User: The target is a bacterial Ig-like domain-containing protein from Magnetococcus.

Target sequence: MSNCIDGTLGVNFTKRASRPDFQLGHTVRGNENTLWIYVLAAEAVATGSCTVNTTTYALTDAAGNHTAEAAFAAGEYGWVKQSAGLTV

Starting nanobody: QVQLVESGGGSVQPGESLRLSCQASGRDDFLFLMAWYRQAPGKQRELVARIYYSGKAEYGDSAWGRFTISRDNTRNTVYLQMTSLNVEDTAVYYCNGKSFEGGYYPRVVDYWGRGTQVTVSS

Here is the predicted structure of the unmutated complex.
């Protein structure tokens, strides 16, 4: 399991914040060619499958095309991973 | 802009059931939280039930054990199944939906329906 910051240094994909560190919808590549998107949790979200709204970048706990690798409290900002095989 | 339209209200006798529906239409936004409120004559508006996009539901004291909230995300519709109705349930029932709006700094925006009357009388 990777806690590492990608080659751009300074991005911790498991960090959660009460104020945004990045613009919502910002994407970065991580280790092993993973793709990550910055979101705002609309509710508490457990680790595992989750849904990102592509217009607002709101995150919900409904199963979907992204993965939360650390939990979110409602109102927290952070990163979720795009599931493998997802096409835009 | 999201428009909420309630339906399913009407007059019933005590002990009967009703199912309220609320259809959301408009832009393709998440309504991350949808809810039913009610307001009886001379009383303040109160939360009956609310449900997150994930299907997690929370109930106010008035709904306890008698009402069930559900939602269909493919239709952007929320439902309230009311059973064992009594005279004290007479009220206007309002649909509410919450969305995030705004680019850099999202804010919560509330949308309200016009309400649907539920009357319980013998």
């Amino acid at each position: 399991m990777s806690n590492c910051i990608d080659g751009t240094l300074g991005v911790n994909f498991t960090k959660r914040a009460s104020r945004p560190d990045f613009q919502l919808g910002h994407t970065v590549r991580g280790n092993e060619n993973t793709l990550w998107i910055y979101v705002l949790a609309a509710e508490a979200v457990a680790t595992g499958s989750c849904t990102v709204n592509t217009t607002t970048y709101a995150l919900t706990d409904a199963a979907g095309n992204h993965t939360a690798e650390a939990a979110f409290a409602a109102g927290e900002y952070g990163w979720v991973k795009q599931s493998a095989g997802l096409t835009v | 802009q999201v428009q909420l339209v309630e339906s399913g209200g009407g007059s019933v006798q005590p002990g009967e059931s009703l199912r309220l529906s609320c259809q959301a239409s408009g832009r393709d936004d998440f309504l991350f939280l949808m809810a039913w409120y009610r307001q009886a004559p001379g009383k303040q508006r109160e939360l009956v039930a609310r449900i997150y996009y994930s299907g997690k539901a929370e109930y106010g004291d008035s709904a306890w054990g008698r009402f069930t909230i559900s939602r269909d995300n493919t239709r952007n519709t929320v439902y309230l199944q009311m059973t064992s109705l009594n005279v004290e349930d007479t009220a206007v029932y309002y649909c509410n939906g919450k969305s995030f709006e705004g680019g850099y700094y999202p804010r919560v925006v509330d949308y309200w329906g016009r309400g649907t009357q539920v009357t319980v009388s013998s």

All structures and effects here come from comparing computed models, not from measurements.

Explain what G103V does to the nanobody's binding.

Model: It enhances predicted binding. G103 in CDR3 has no stable contact, whereas valine rests against target L24, probably a favorable hydrophobic pairing. This variant becomes the running best.

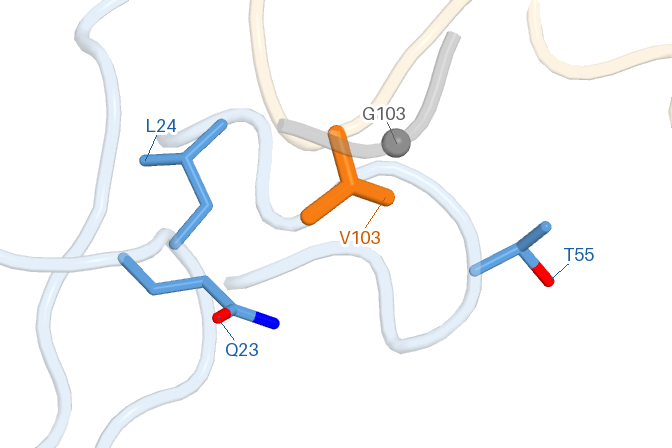
G103V near target Q23, L24 and T55, with the old side chain gray, the new one orange and target residues blue. Dashes in these pictures mark polar contacts in a single prediction; the discussion ignores those that don't recur across predictions.

User: How do F30D, F100W and Y104K together change binding?

Model: They sharply erode predicted binding, leaving no reliable pose. F30 in CDR1 had touched target N53 and A58, while in CDR3, F100 had covered target L40, A42 and A58, and Y104 had met target Q23. Charge and extra bulk may suit this partly nonpolar surface poorly.

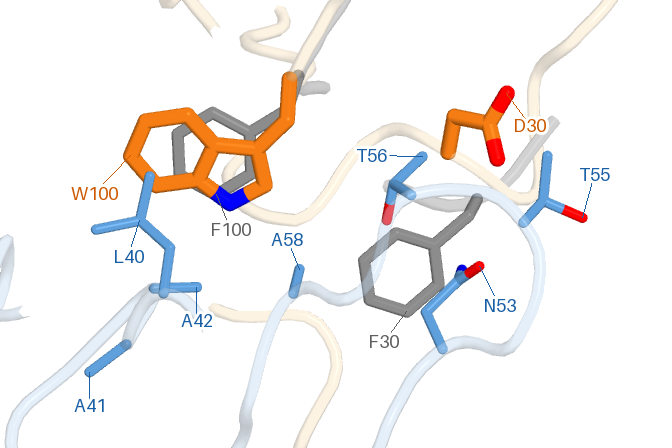
F100W and F30D with target L40, A42, N53 and A58.

User: Does combining F30W, Y52K and S54E reduce affinity?

Model: Yes, predicted affinity falls steeply, and the nanobody cannot be placed with confidence. In the running best's CDR2, Y52 leans on target E43 and S54 hydrogen-bonds to it. A glutamate near target E43 and D61 could be repelled, though no mutation is isolated.

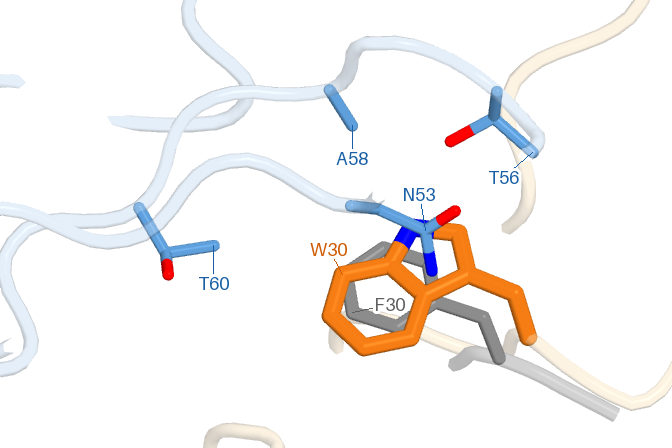
F30W with target N53, T56, A58 and T60.

User: What do D28Y, Y52N and S54T do to binding?

Model: They greatly impair modelled binding, and the pose becomes uncertain. Binder D28 only grazes target T55, so losing the Y52 ring or crowding the S54 site, both beside target E43, seems a likelier cause.

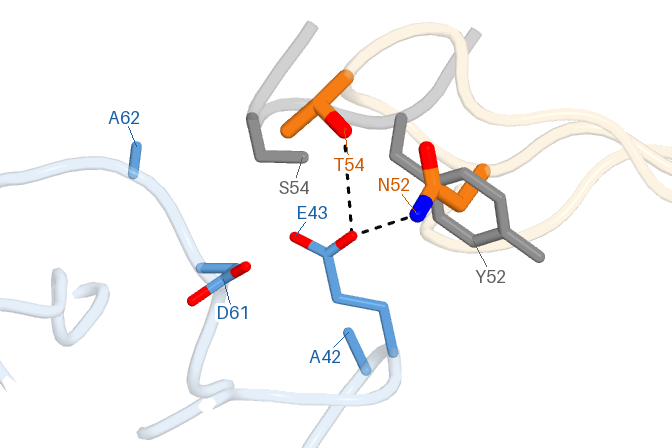
S54T and Y52N with target A42, E43, D61 and A62.

User: Explain briefly how F32Y changes binding.

Model: It weakens predicted binding. Either ring at this CDR1 position sits against target A42, so the contacts do not explain the cost of the added hydroxyl.

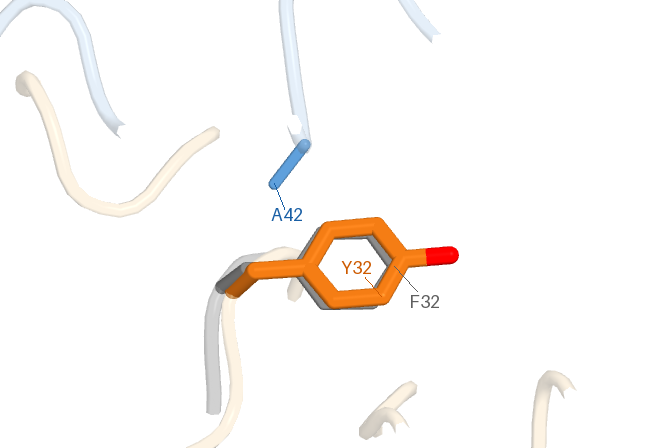
F32Y beside target A42.

User: Does D29S reduce affinity?

Model: No, predicted affinity stays about the same. Neither residue at this CDR1 position engages the target consistently. The running best still carries only G103V.

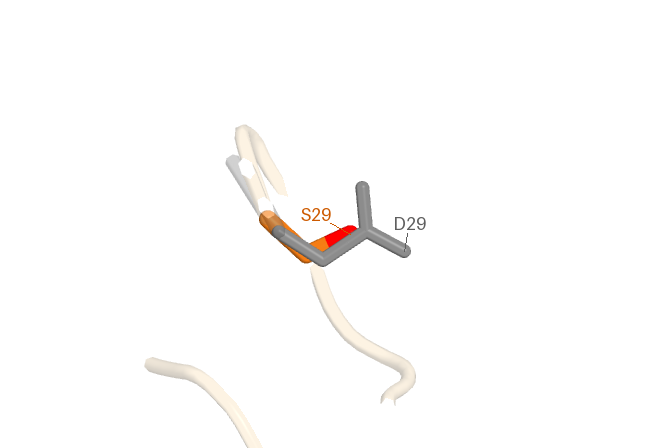
D29S, with no target residue close enough to draw.

User: Explain what F32L, S54R and P106R do to binding.

Model: They severely impair predicted binding, with no dependable pose. Binder F32 had contacted target A42, S54 had fitted against target E43, D61 and A62, and P106 in CDR3 had lain on target L24 and L40. Arginine may be too large for the serine's site and too polar for those leucines.

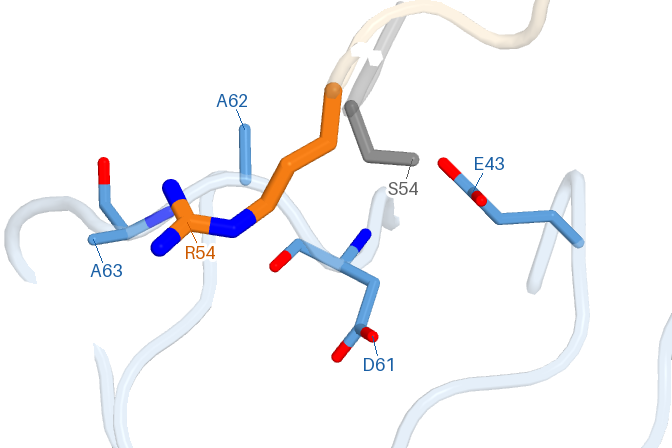
S54R overlaid on the earlier pose, with target E43, D61 and A62.

User: How do D28E, F32K and S54P change binding?

Model: They erode computed binding heavily, and no trustworthy complex emerges. Binder D28 is peripheral, but lysine replaces a ring on target A42 with a charge, and proline lacks the hydroxyl that bonds to target E43. Either could contribute.

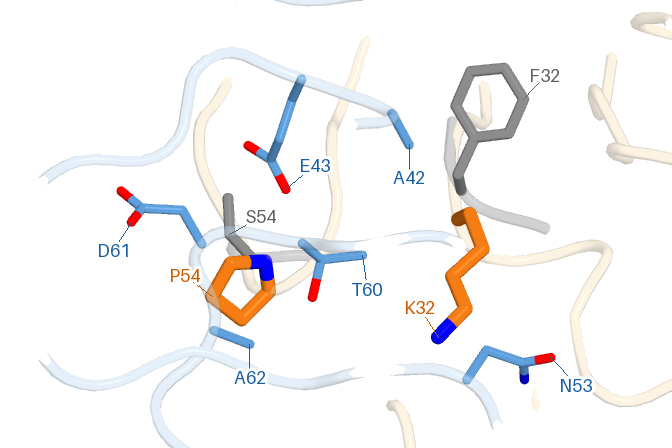
S54P and F32K overlaid on the earlier pose, with target A42, E43 and D61.

User: Do F30V, Y52W and Y104T reduce affinity?

Model: No, they raise predicted affinity. V30 meets target T55 and T56 instead of N53 and A58, the larger W52 reaches target A42 as well as E43, and T104 hydrogen-bonds to target Q23 where tyrosine had packed.

Elsewhere, backbone hydrogen bonds link binder D29 to target N53 and binder V103 to target L24, while binder K56 loses its bond to target A44 and its salt bridge to target D61. No mutation can be credited alone, and all three enter the running best.

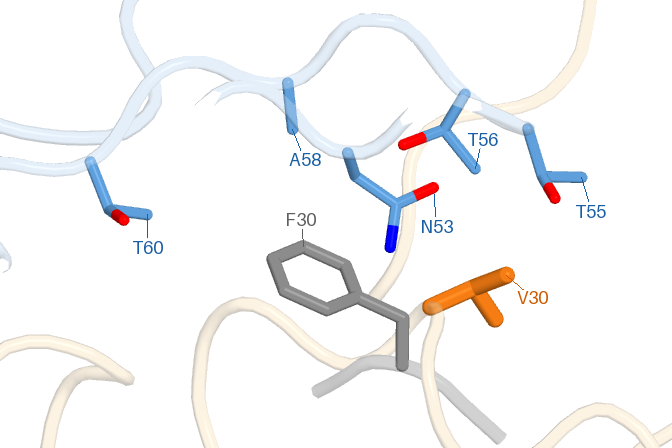
F30V with target N53, T55, T56 and A58.

User: What do D29S, V30F and T104Y do to binding?

Model: They strongly impair predicted binding. F30 returns to target N53, A58 and T60, but S29 loses the bond to target N53, and Y104 has no lasting hold on target Q23. Binder V103 also loses its backbone bond to target L24, suggesting that both loops sit less well.

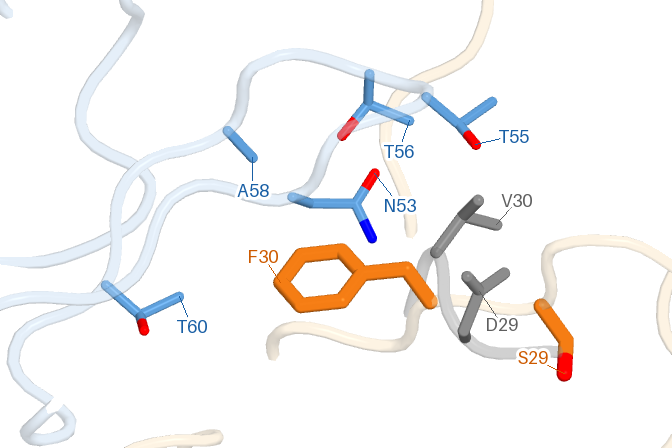
V30F and D29S with target N53, A58 and T60.

User: How do F32W, Y53G and P106K change binding?

Model: Expected binding drops sharply, and the placement is unreliable. Glycine removes the CDR2 ring that covered target T60 and A62, lysine puts charge where proline met target L24, L40 and Y77, and tryptophan may crowd target A42.

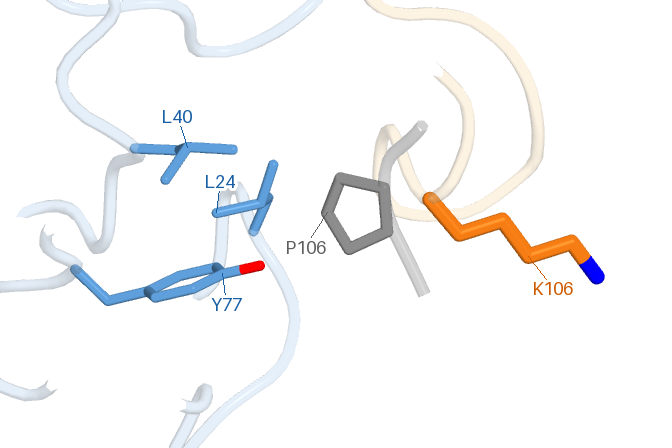
P106K overlaid on the earlier pose, with target L24, L40 and Y77.

User: Do F32H, S54R and T104V reduce affinity?

Model: Yes, modelled affinity is far lower, with no convincing pose. The hydroxyls that bonded to target E43 and Q23 are gone, and a more polar ring replaces the one on target A42. Their effects cannot be separated.

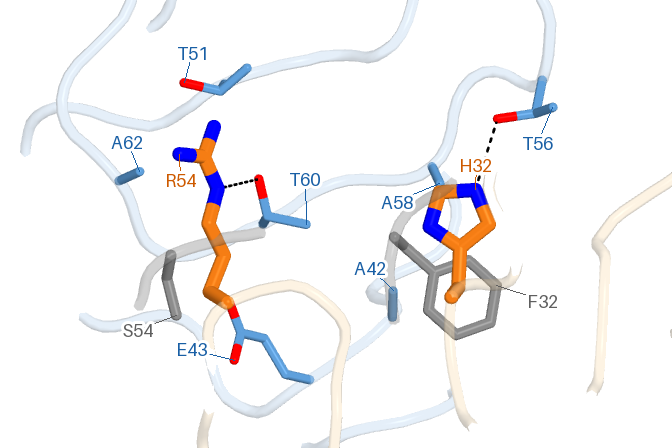
S54R and F32H with target A42, E43, A58 and A62.

User: Explain what V30F, V103G and T104Y do to binding.

Model: They greatly impair predicted binding. G103 gives up packing with target L24 and Y57 and the backbone bond to L24. F30 shifts to target N53, A58 and T60, binder D29 loses its bond to N53, and Y104 touches target Q23 without a hydrogen bond. Binder K56 regains its links to target A44 and D61, apparently too little to compensate.

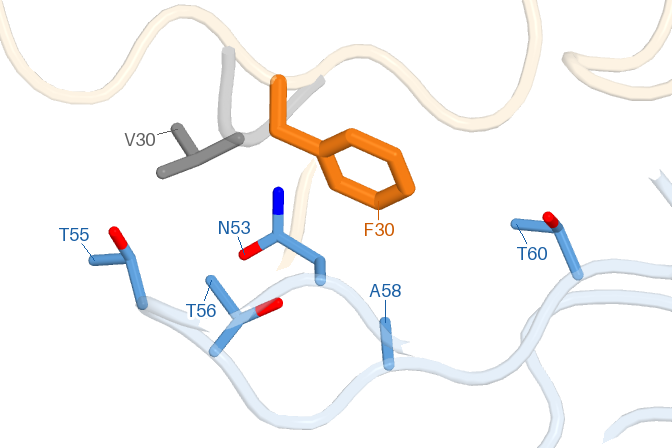
V30F with target N53, T55, T56, A58 and T60.

User: How do V30F, S99D and T104Y change binding?

Model: They boost predicted binding. S99 in CDR3 had no regular partner, but D99 hydrogen-bonds to target N53 and T56. F30 now lies along target T51, V52, N53 and T60, taking over from binder D29 in making a backbone bond to N53. Y104 trades threonine's bond to target Q23 for packing.

V30F and T104Y fared badly alongside D29S or V103G, so D99 plausibly makes the difference, though it is not tested alone. All three join the running best.

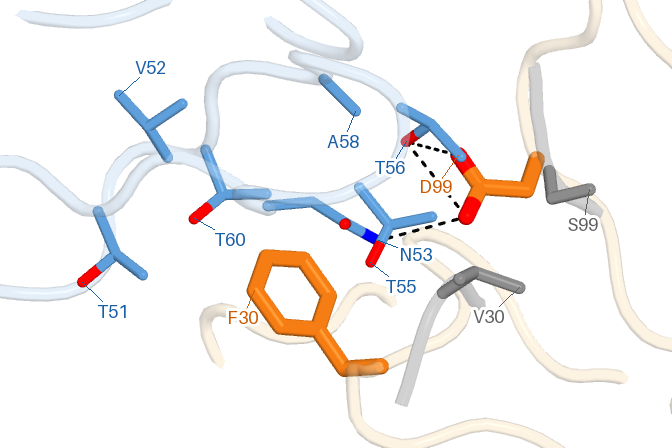
V30F and S99D with target T51, V52, N53, T56 and T60.

User: Do D29E, F30L and S54T reduce affinity?

Model: Yes, predicted affinity falls a long way, and the pose is unresolved. Binder D29 had hydrogen-bonded to target T54, F30 had spanned target T51 to N53, and S54 had bonded to target E43. These mutations are chemically mild, so exact length and shape may matter.

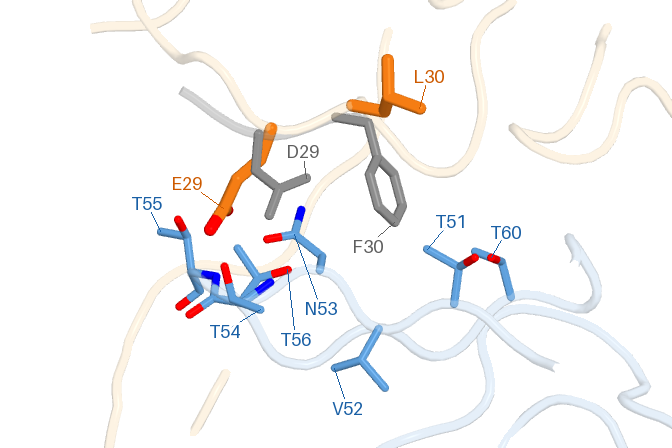
F30L and D29E overlaid on the earlier pose, with target T51, V52, N53 and T54.

User: What do R27K, F32E and Y104W do to binding?

Model: They impair computed binding severely. K27, like arginine, only brushes the target, and W104 adds target P20 and F22 to its Q23 contact. E32 hydrogen-bonds to target N53 and T56, while binder D99 loses those same bonds and F30 leaves target T60. The two carboxylates may compete, so new contacts need not mean a gain.

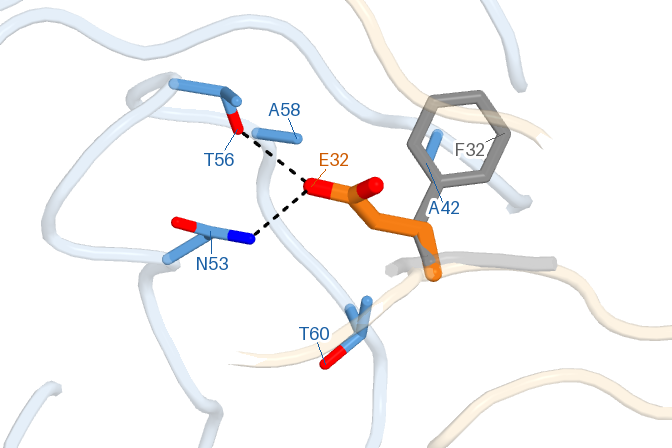
F32E with target A42, N53, T56, A58 and T60.

User: Does R27F reduce affinity?

Model: No, it raises predicted affinity. R27 in CDR1 skims target N53 and T56, and F27 has no persistent contact, so the benefit is probably indirect. Binder D28 now rests on target T55, and W52 hydrogen-bonds to the backbone of target A42. The mutation is kept.

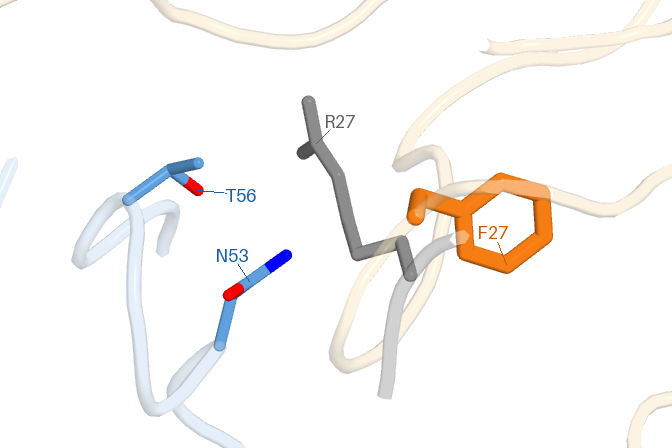
R27F with target N53 and T56.

User: Which design is best overall?

Model: That last variant, which differs from the start by R27F, Y52W, S99D and G103V. It is predicted to bind far better than the starting nanobody, with a confidently modelled interface.

Final sequence: QVQLVESGGGSVQPGESLRLSCQASGFDDFLFLMAWYRQAPGKQRELVARIWYSGKAEYGDSAWGRFTISRDNTRNTVYLQMTSLNVEDTAVYYCNGKDFEGVYYPRVVDYWGRGTQVTVSS

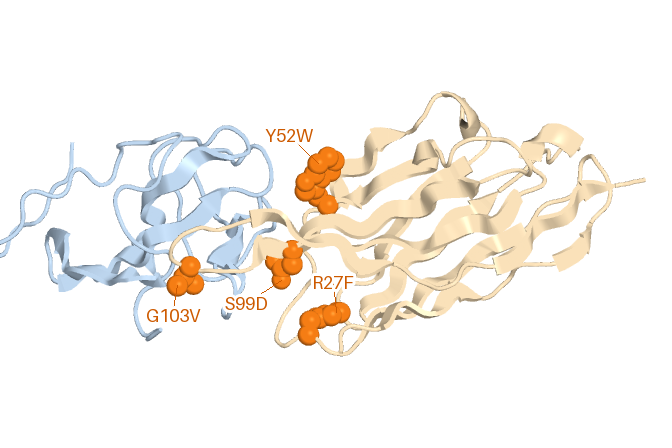
The final complex, with the target pale blue, the binder pale orange and side chains that differ from the start as orange spheres.

User: What does this target want from a binder?

Model: The predictions favor nonpolar packing with well-placed polar groups. Binder F32 and F100 cover target A42 and A58, while compact, nonpolar V103 and P106 gather around target L24. Aromatic rings suit binder F30 along target T51 to N53, W52 at target A42 and E43, and Y53 on target T60 and A62.

Short polar side chains supply hydrogen bonds: binder S54 to target E43, D99 to target N53 and T56, and D29 to target T54. Binder positions 30 and 104 depend on context, since valine and threonine also appear there in an improved variant, and phenylalanine is preferred to arginine at 27.

The predictions disfavor tyrosine at binder position 32. Other replacements of F32, any tested replacement of S54, positive charge at 106 and glycine at 53 also look best avoided, although that evidence comes only from combined mutations.